# Design review: a nanobody against an HxlR-type protein

The target was an HTH hxlR-type domain-containing protein from Actinomycetes.

Target sequence: MDRTGRAHRPEPGEGTSGAPQPRDDLNCQARSVMDRVGDKWSLAVVNQLSAGPRRFTEVRRMLPGINQRMLTSTLRALERDGLVSRTIHAQIPPRVDYELTALGRTLLDTVSSLFDWAASNAADIDEARRRYDARDRP

Starting nanobody, numbered sequentially along the chain: EVQLVESGGGLVQTGDSLRLSCAASGSDAIFLIMAWFRQAPGKQRELVARVLVSGSTKYADFAKVRFTISRDTAKQTVYLQMSSLRPEDTAVYYCAVQDIVNAYWGQGTQVTVSS

In silico complex, binder last:
């Protein structure tokens, strides 16, 4: 009954720190998506496409302040992430439509829930801010 | 630019039903949240119900059984179906909508439920 025998090395699952490589990949992917959520143009484009397919010029008209280069870059990033699909119609000149994918719609749903959370807690957040600001005294 | 036009309020009797509508115009933006609030005389404004772009709904406790919120995204319109109305439901009902950047409020429509 020697009390100096520390019982707790980590459990075997706890001690196998070299195993979880897939966790690192998921964290990188999650961070990449969170960067998209934080980008105002990406969310604004997703929101505009939620109502249906749009052409480039239609999206640009609906987003004052975006220039052509920024919209192009934003749409390409969203397409690369599988959130937006692009359809090229065989015409002269070619017609290109953008629309939200099923995956993109699930992201919009998640973002909507985040906005709902913020709105629901606005009073508590404002109170916390006031309490903090009152403590910031020289 | 965003304008909210509320309709469907009025004077009704206890037990009646009433349907409120609110149409948004002046923007092609899709609203992430569309909601109804109410304010009775002498009370603070309170949420009645809200619906997300996904169709997900949330109701205040007093509304869960008797009221139904729905939206028509193509028409940019939100509805509140009110059933089994009671005098305590008497209030000004406000439409509210939220896009990525801003929230917008209607001017309100009076609902009065007489005993």
């Amino acid at each position: 009954m020697d009390r100096t025998g520390r019982a707790h090395r980590p459990e075997p699952g706890e001690g196998t720190s070299g195993a979880p490589q897939p966790r690192d990949d998921l964290n990188c992917q999650a961070r990449s998506v969170m960067d998209r959520v934080g980008d105002k143009w990406s969310l604004a484009v997703v929101n505009q496409l939620s109502a249906g397919p749009r052409r480039f010029t239609e999206v640009r008209r609906m987003l004052p302040g975006i220039n052509q280069r920024m919209l192009t870059s934003t749409l390409r990033a969203l397409e690369r992430d599988g959130l937006v699909s692009r359809t090229i119609h065989a015409q002269i000149p070619p017609r290109v439509d953008y629309e939200l994918t099923a995956l993109g719609r699930t992201l919009l749903d998640t973002v909507s829930s985040l906005f709902d959370w913020a709105a629901s807690n606005a009073a508590d957040i404002d109170e916390a801010r006031r309490r903090y600001d009152a403590r910031d005294r020289p | 630019e965003v304008q909210l036009v509320e309709s469907g309020g009025g004077l009704v009797q206890t037990g009646d039903s009433l349907r409120l509508s609110c149409a948004a115009s002046g923007s092609d933006a899709i609203f992430l949240i569309m909601a109804w609030f109410r304010q009775a005389p002498g009370k603070q404004r309170e949420l009645v119900a809200r619906v997300l772009v996904s169709g997900s709904t949330k109701y205040a406790d007093f509304a869960k059984v008797r009221f139904t919120i729905s939206r028509d995204t193509a028409k940019q319109t939100v509805y509140l179906q009110m059933s089994s109305l009671r005098p305590e439901d008497t209030a000004v009902y406000y439409c509210a909508v939220q896009d990525i950047v801003n929230a917008y409020w209607g001017q309100g429509t009076q609902v009065t439920v007489s005993s």

All structures and binding changes here were computed rather than measured, and reflect how a prediction model judged each mutant's interface.

## CDR2 beside target D109 and S112

S54P registered as level in predicted affinity with the reference, meaning the best design so far, here the starting nanobody. Binder S54 in CDR2 had rested against target D109. The proline mutant could not be placed reliably on the target, so its contacts offered no explanation. Serine stayed.

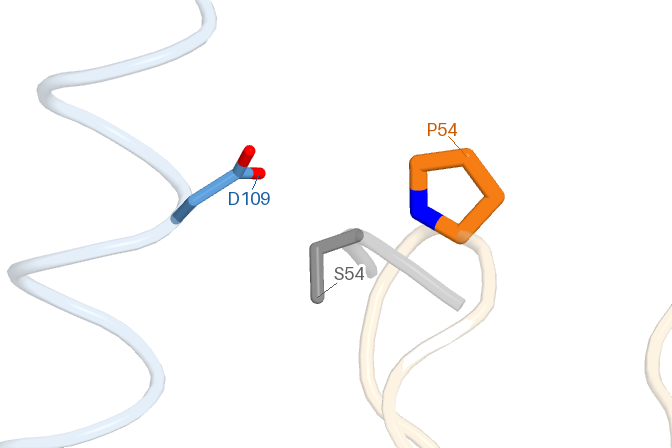
S54P laid onto the earlier design's pose, with the old side chain in gray, the new one in orange and target D109 in blue. These views use one predicted model apiece and draw its polar contacts as dashes; the discussion ignores those that don't recur across predictions.

The L52F mutant was predicted to bind less tightly than the reference. Binder L52 had lain against target S112. An aromatic ring may have been too bulky there, although the mutant gave no dependable pose to confirm it. Leucine was retained.

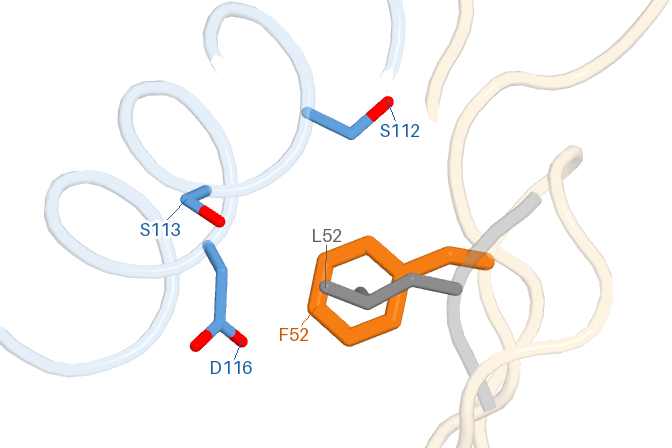
L52F with target S112, S113 and D116.

## CDR1 and CDR3 near target M62 and A44

With A29H+I100V, predicted binding went up. In CDR1, A29 had only grazed target Q48, whereas histidine reached far enough to hydrogen-bond to the backbone of target M62. In CDR3, the smaller valine preserved isoleucine's hydrophobic contacts with target L43 and F115 and added A44. Either change could have been responsible, and both entered the reference.

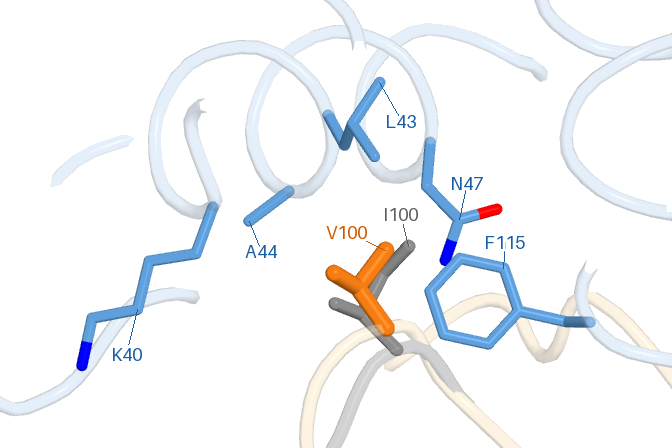
I100V with target K40, L43, A44, N47 and F115.

The V101L change seemed to help predicted binding. Binder V101 had made no lasting target contact, but the longer leucine reached target W41 and A44. Its neighbour V100 also settled against target N47 and gained a backbone hydrogen bond to it. Covering more nonpolar surface may have seated the loop better, and L101 was carried forward.

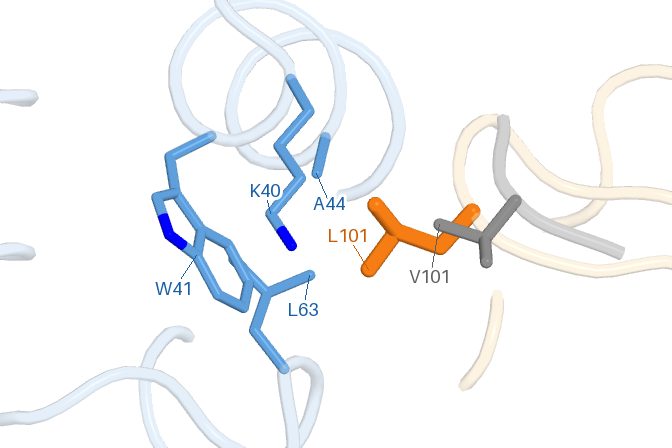
V101L with target K40, W41, A44 and L63.

## Contacts around target L108, Q48 and R54

For V53L, the affinity prediction pointed down. Valine and leucine at this CDR2 position both touched target L108, so the extra length found no new partner, while binder I30 lost its backbone hydrogen bond to target Q48. The larger side chain may have nudged the nanobody out of position. Valine stayed.

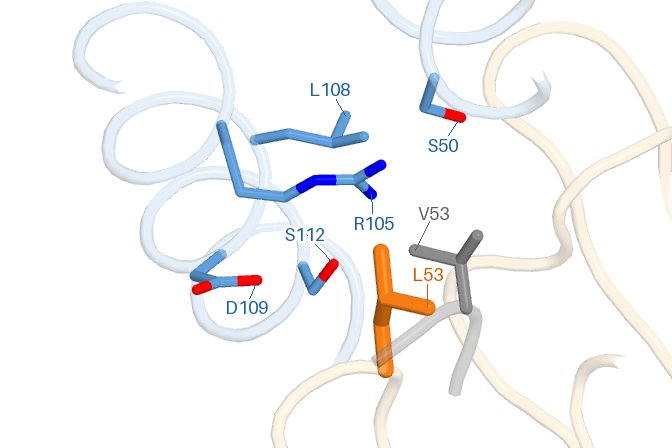
V53L with target S50, R105, L108, D109 and S112.

The I30A mutant was modelled as binding more tightly than the reference and replaced it. Alanine kept the backbone hydrogen bonds to target N47 and Q48, and leaned on Q48 where isoleucine had leaned on A51. Binder L32 and S54 regained contact with target S112 and D109, respectively, although binder D28 lost a salt bridge to target R61. A smaller side chain plausibly let the loops settle closer.

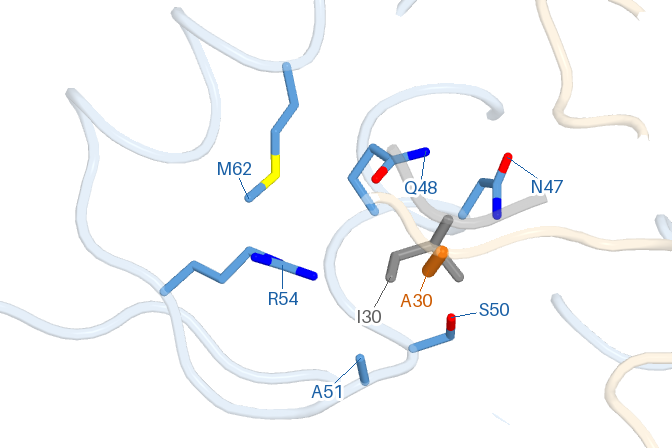
I30A with target N47, Q48, S50, A51, R54 and M62.

When D28T was made, predicted binding stayed about the same. Threonine preserved this CDR1 position's backbone hydrogen bond to target R54 but, being uncharged, gave up the salt bridge to it. Binder K58 also lost its hydrogen bond to target S120. Neither lost interaction appeared essential, and the reference kept D28.

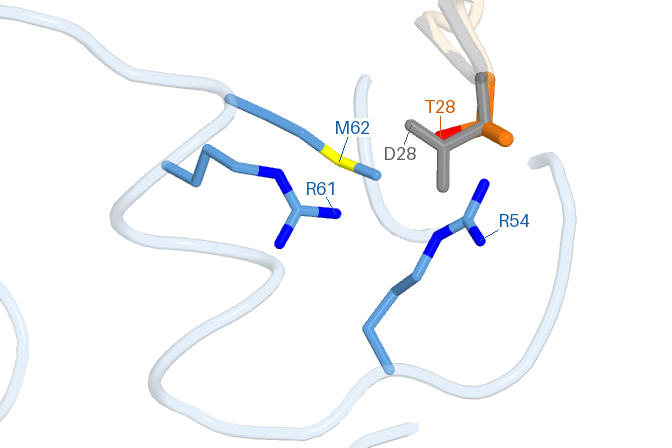
D28T with target R54, R61 and M62.

## The target D116 patch and the CDR3 edge

The L52Y change appeared to hurt predicted binding badly. Leucine had fitted against target S112 and D116, while tyrosine left S112, stayed on D116 and hydrogen-bonded to it. Binder I33 and R50 lost their packing against D116, and binder S54 parted from target D109. Together with L52F, this suggested too little room for a ring, and leucine remained.

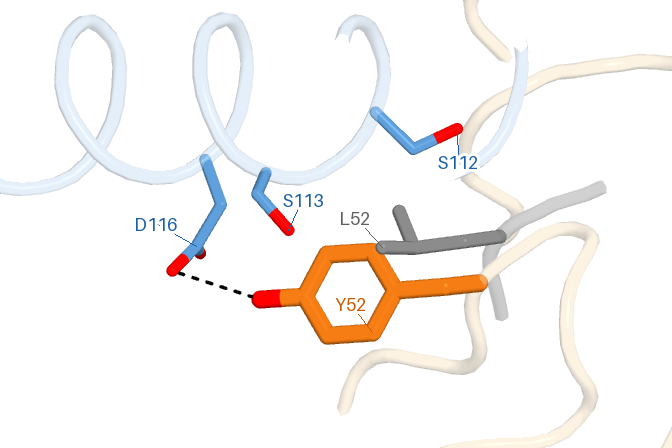
L52Y with target S112, S113 and D116.

R50Q+L52I came back far lower in predicted affinity. Binder R50 had pressed against target D116 and formed a salt bridge with it, which neutral glutamine reduced to a hydrogen bond. Isoleucine at position 52 still touched D116 but no longer target S112. Losing the charge pair was a likely cost, but the changes were not tested separately. Neither was kept.

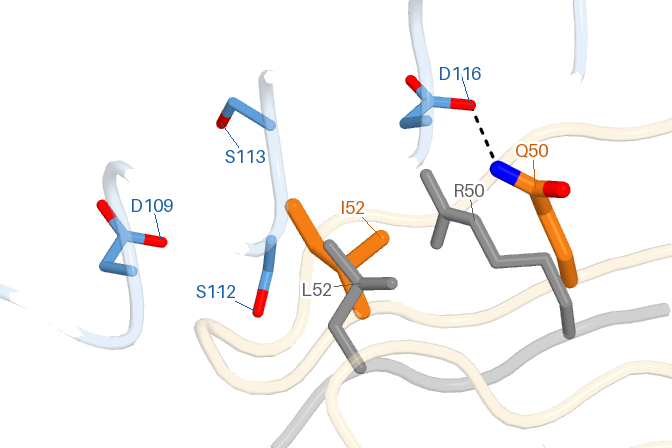
R50Q+L52I with target D109, S112, S113 and D116.

The L101Q mutant was expected to bind about as tightly as the reference. By this stage, binder L101 steadily contacted only target A44, and glutamine did likewise. The hydrogen bond from binder K58 to target S120 again disappeared. Reach may therefore have mattered more than hydrophobicity at position 101. Leucine stayed.

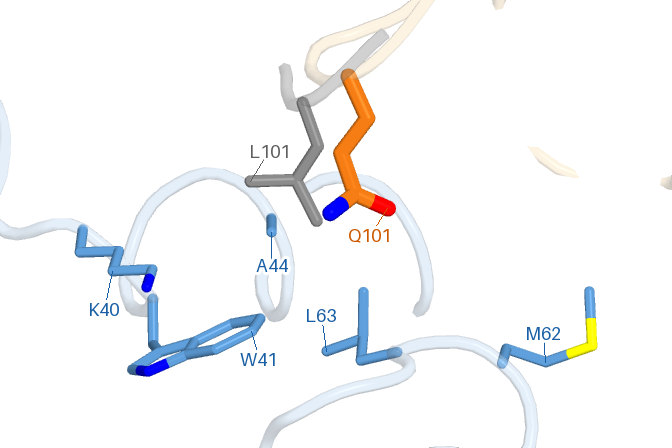
L101Q with target K40, W41, A44, M62 and L63.

With I33H, predicted binding fell sharply. Binder I33 in CDR1 had sat against target F115 and D116. Histidine kept both contacts and added a hydrogen bond to D116, while binder L101 picked up target K40. The contacts did not explain the drop, though burying a polar ring beside F115 may have been costly. The change was discarded.

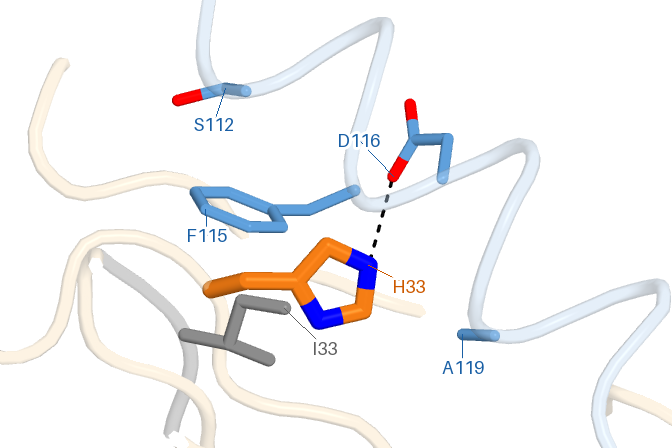
I33H with target S112, F115, D116 and A119.

The I33V change seemed to weaken predicted binding. Valine, shorter by a carbon, only brushed target S112, F115 and D116, where isoleucine had lain firmly against F115 and D116. The site apparently needed enough nonpolar bulk to fill it, and isoleucine was retained.

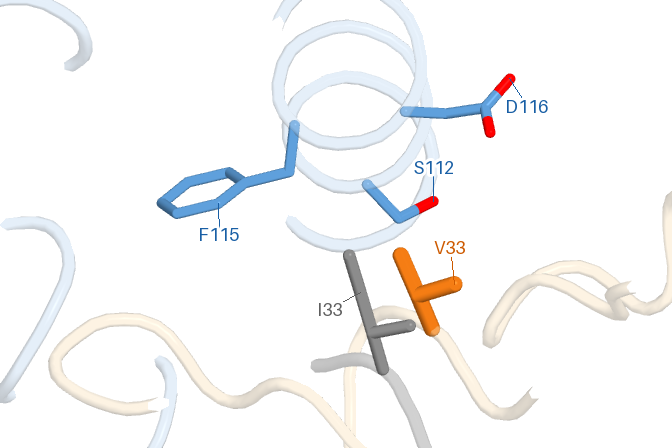
I33V with target S112, F115 and D116.

## CDR1 and CDR2 across the target helices

For D28T+H29G, computed affinity was down. Threonine kept the backbone hydrogen bond to target R54, lost the salt bridge, hydrogen-bonded to target Q48 and touched target M62. Glycine gave up histidine's packing against Q48 and M62, merely skimming target N47 and Q48. Binder L32 and L101 gained target L108 and K40, respectively, but hydrogen bonds from binder K58 to target S120 and binder V100 to N47 vanished. Since D28T alone had been neutral, the flexible glycine was the likelier cause. Neither change was adopted.

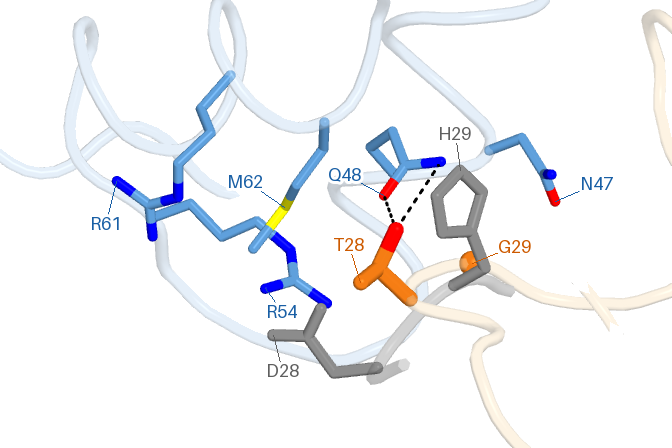
D28T+H29G with target N47, Q48, R54, R61 and M62.

The S54E mutant was predicted to bind far less tightly than the reference. Serine had touched target D109, so glutamate would have brought like charges together. Repulsion would fit the tolerance of uncharged proline here, but neither mutant had a trustworthy pose. Serine remained.

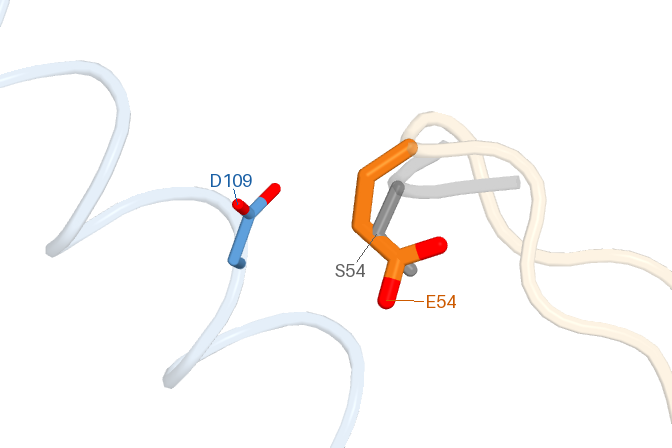
S54E laid onto the earlier design's pose, with target D109.

When R50Y was made, predicted binding dropped steeply. Tyrosine contacted target D116 and A119 but offered D116 a hydrogen bond in place of arginine's salt bridge. Binder L32 gained target V111, while binder I33 and S54 lost target D116 and D109, respectively. As with the glutamine-containing mutant, a neutral hydrogen bond seemed a poor substitute for the positive charge. Arginine was kept.

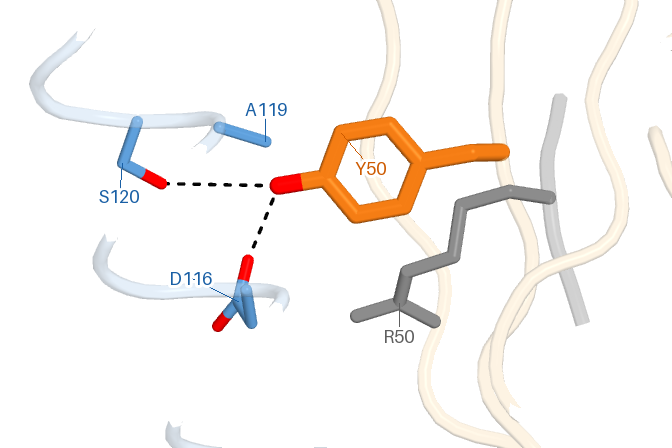
R50Y with target D116, A119 and S120.

The F31S change looked very harmful to predicted binding. Binder F31 had made only glancing contact with target N47, and serine made none that persisted. However, binder S54 came away from target D109, and binder V100 lost its backbone hydrogen bond to N47. These losses in other loops suggested that the CDR1 ring supported the shape of the binding surface. Phenylalanine stayed.

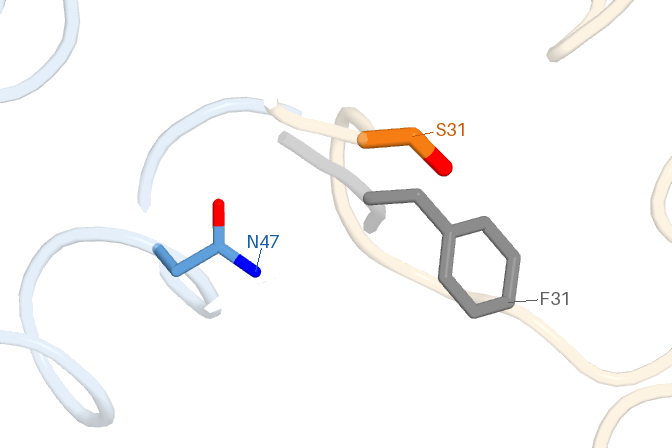
F31S with target N47.

## The whole interface

The best design was A29H+I30A+I100V+V101L. Its predicted binding was far better than that of the starting nanobody, and its interface was modelled with moderate confidence.

Final sequence: EVQLVESGGGLVQTGDSLRLSCAASGSDHAFLIMAWFRQAPGKQRELVARVLVSGSTKYADFAKVRFTISRDTAKQTVYLQMSSLRPEDTAVYYCAVQDVLNAYWGQGTQVTVSS

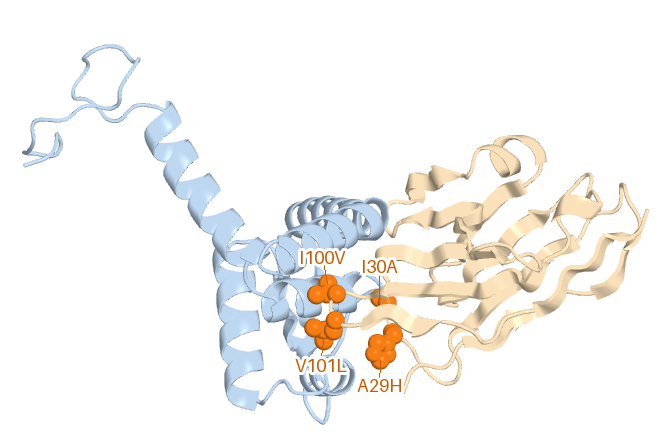
The final complex, with the target in pale blue, the binder in pale orange and side chains that differ from the start as orange spheres.

Around target F115 and D116, the predictions favored a positive charge among well-fitted aliphatic side chains: binder R50 for the salt bridge, with L32, I33 and L52 packed nearby. Beside target L108 and D109, they favored valine at binder position 53 and a small, uncharged residue at 54.

Along target L43 to Q48, they favored backbone hydrogen bonds at binder positions 30 and 100, with a small side chain at 30 and one long enough at 101 to reach target A44. Binder H29 and V100 were favored as a pair, and F31 was worth keeping despite its slight target contact. The charge at binder position 28 appeared dispensable.

The predictions argued against aromatic rings at binder position 52, a neutral residue at 50, a longer one at 53, an acid at 54, a shorter or polar one at 33, serine at 31 and probably glycine at 29. A new hydrogen bond to target D116 was no reason to accept a change, since every mutant that introduced one was predicted to bind far less tightly.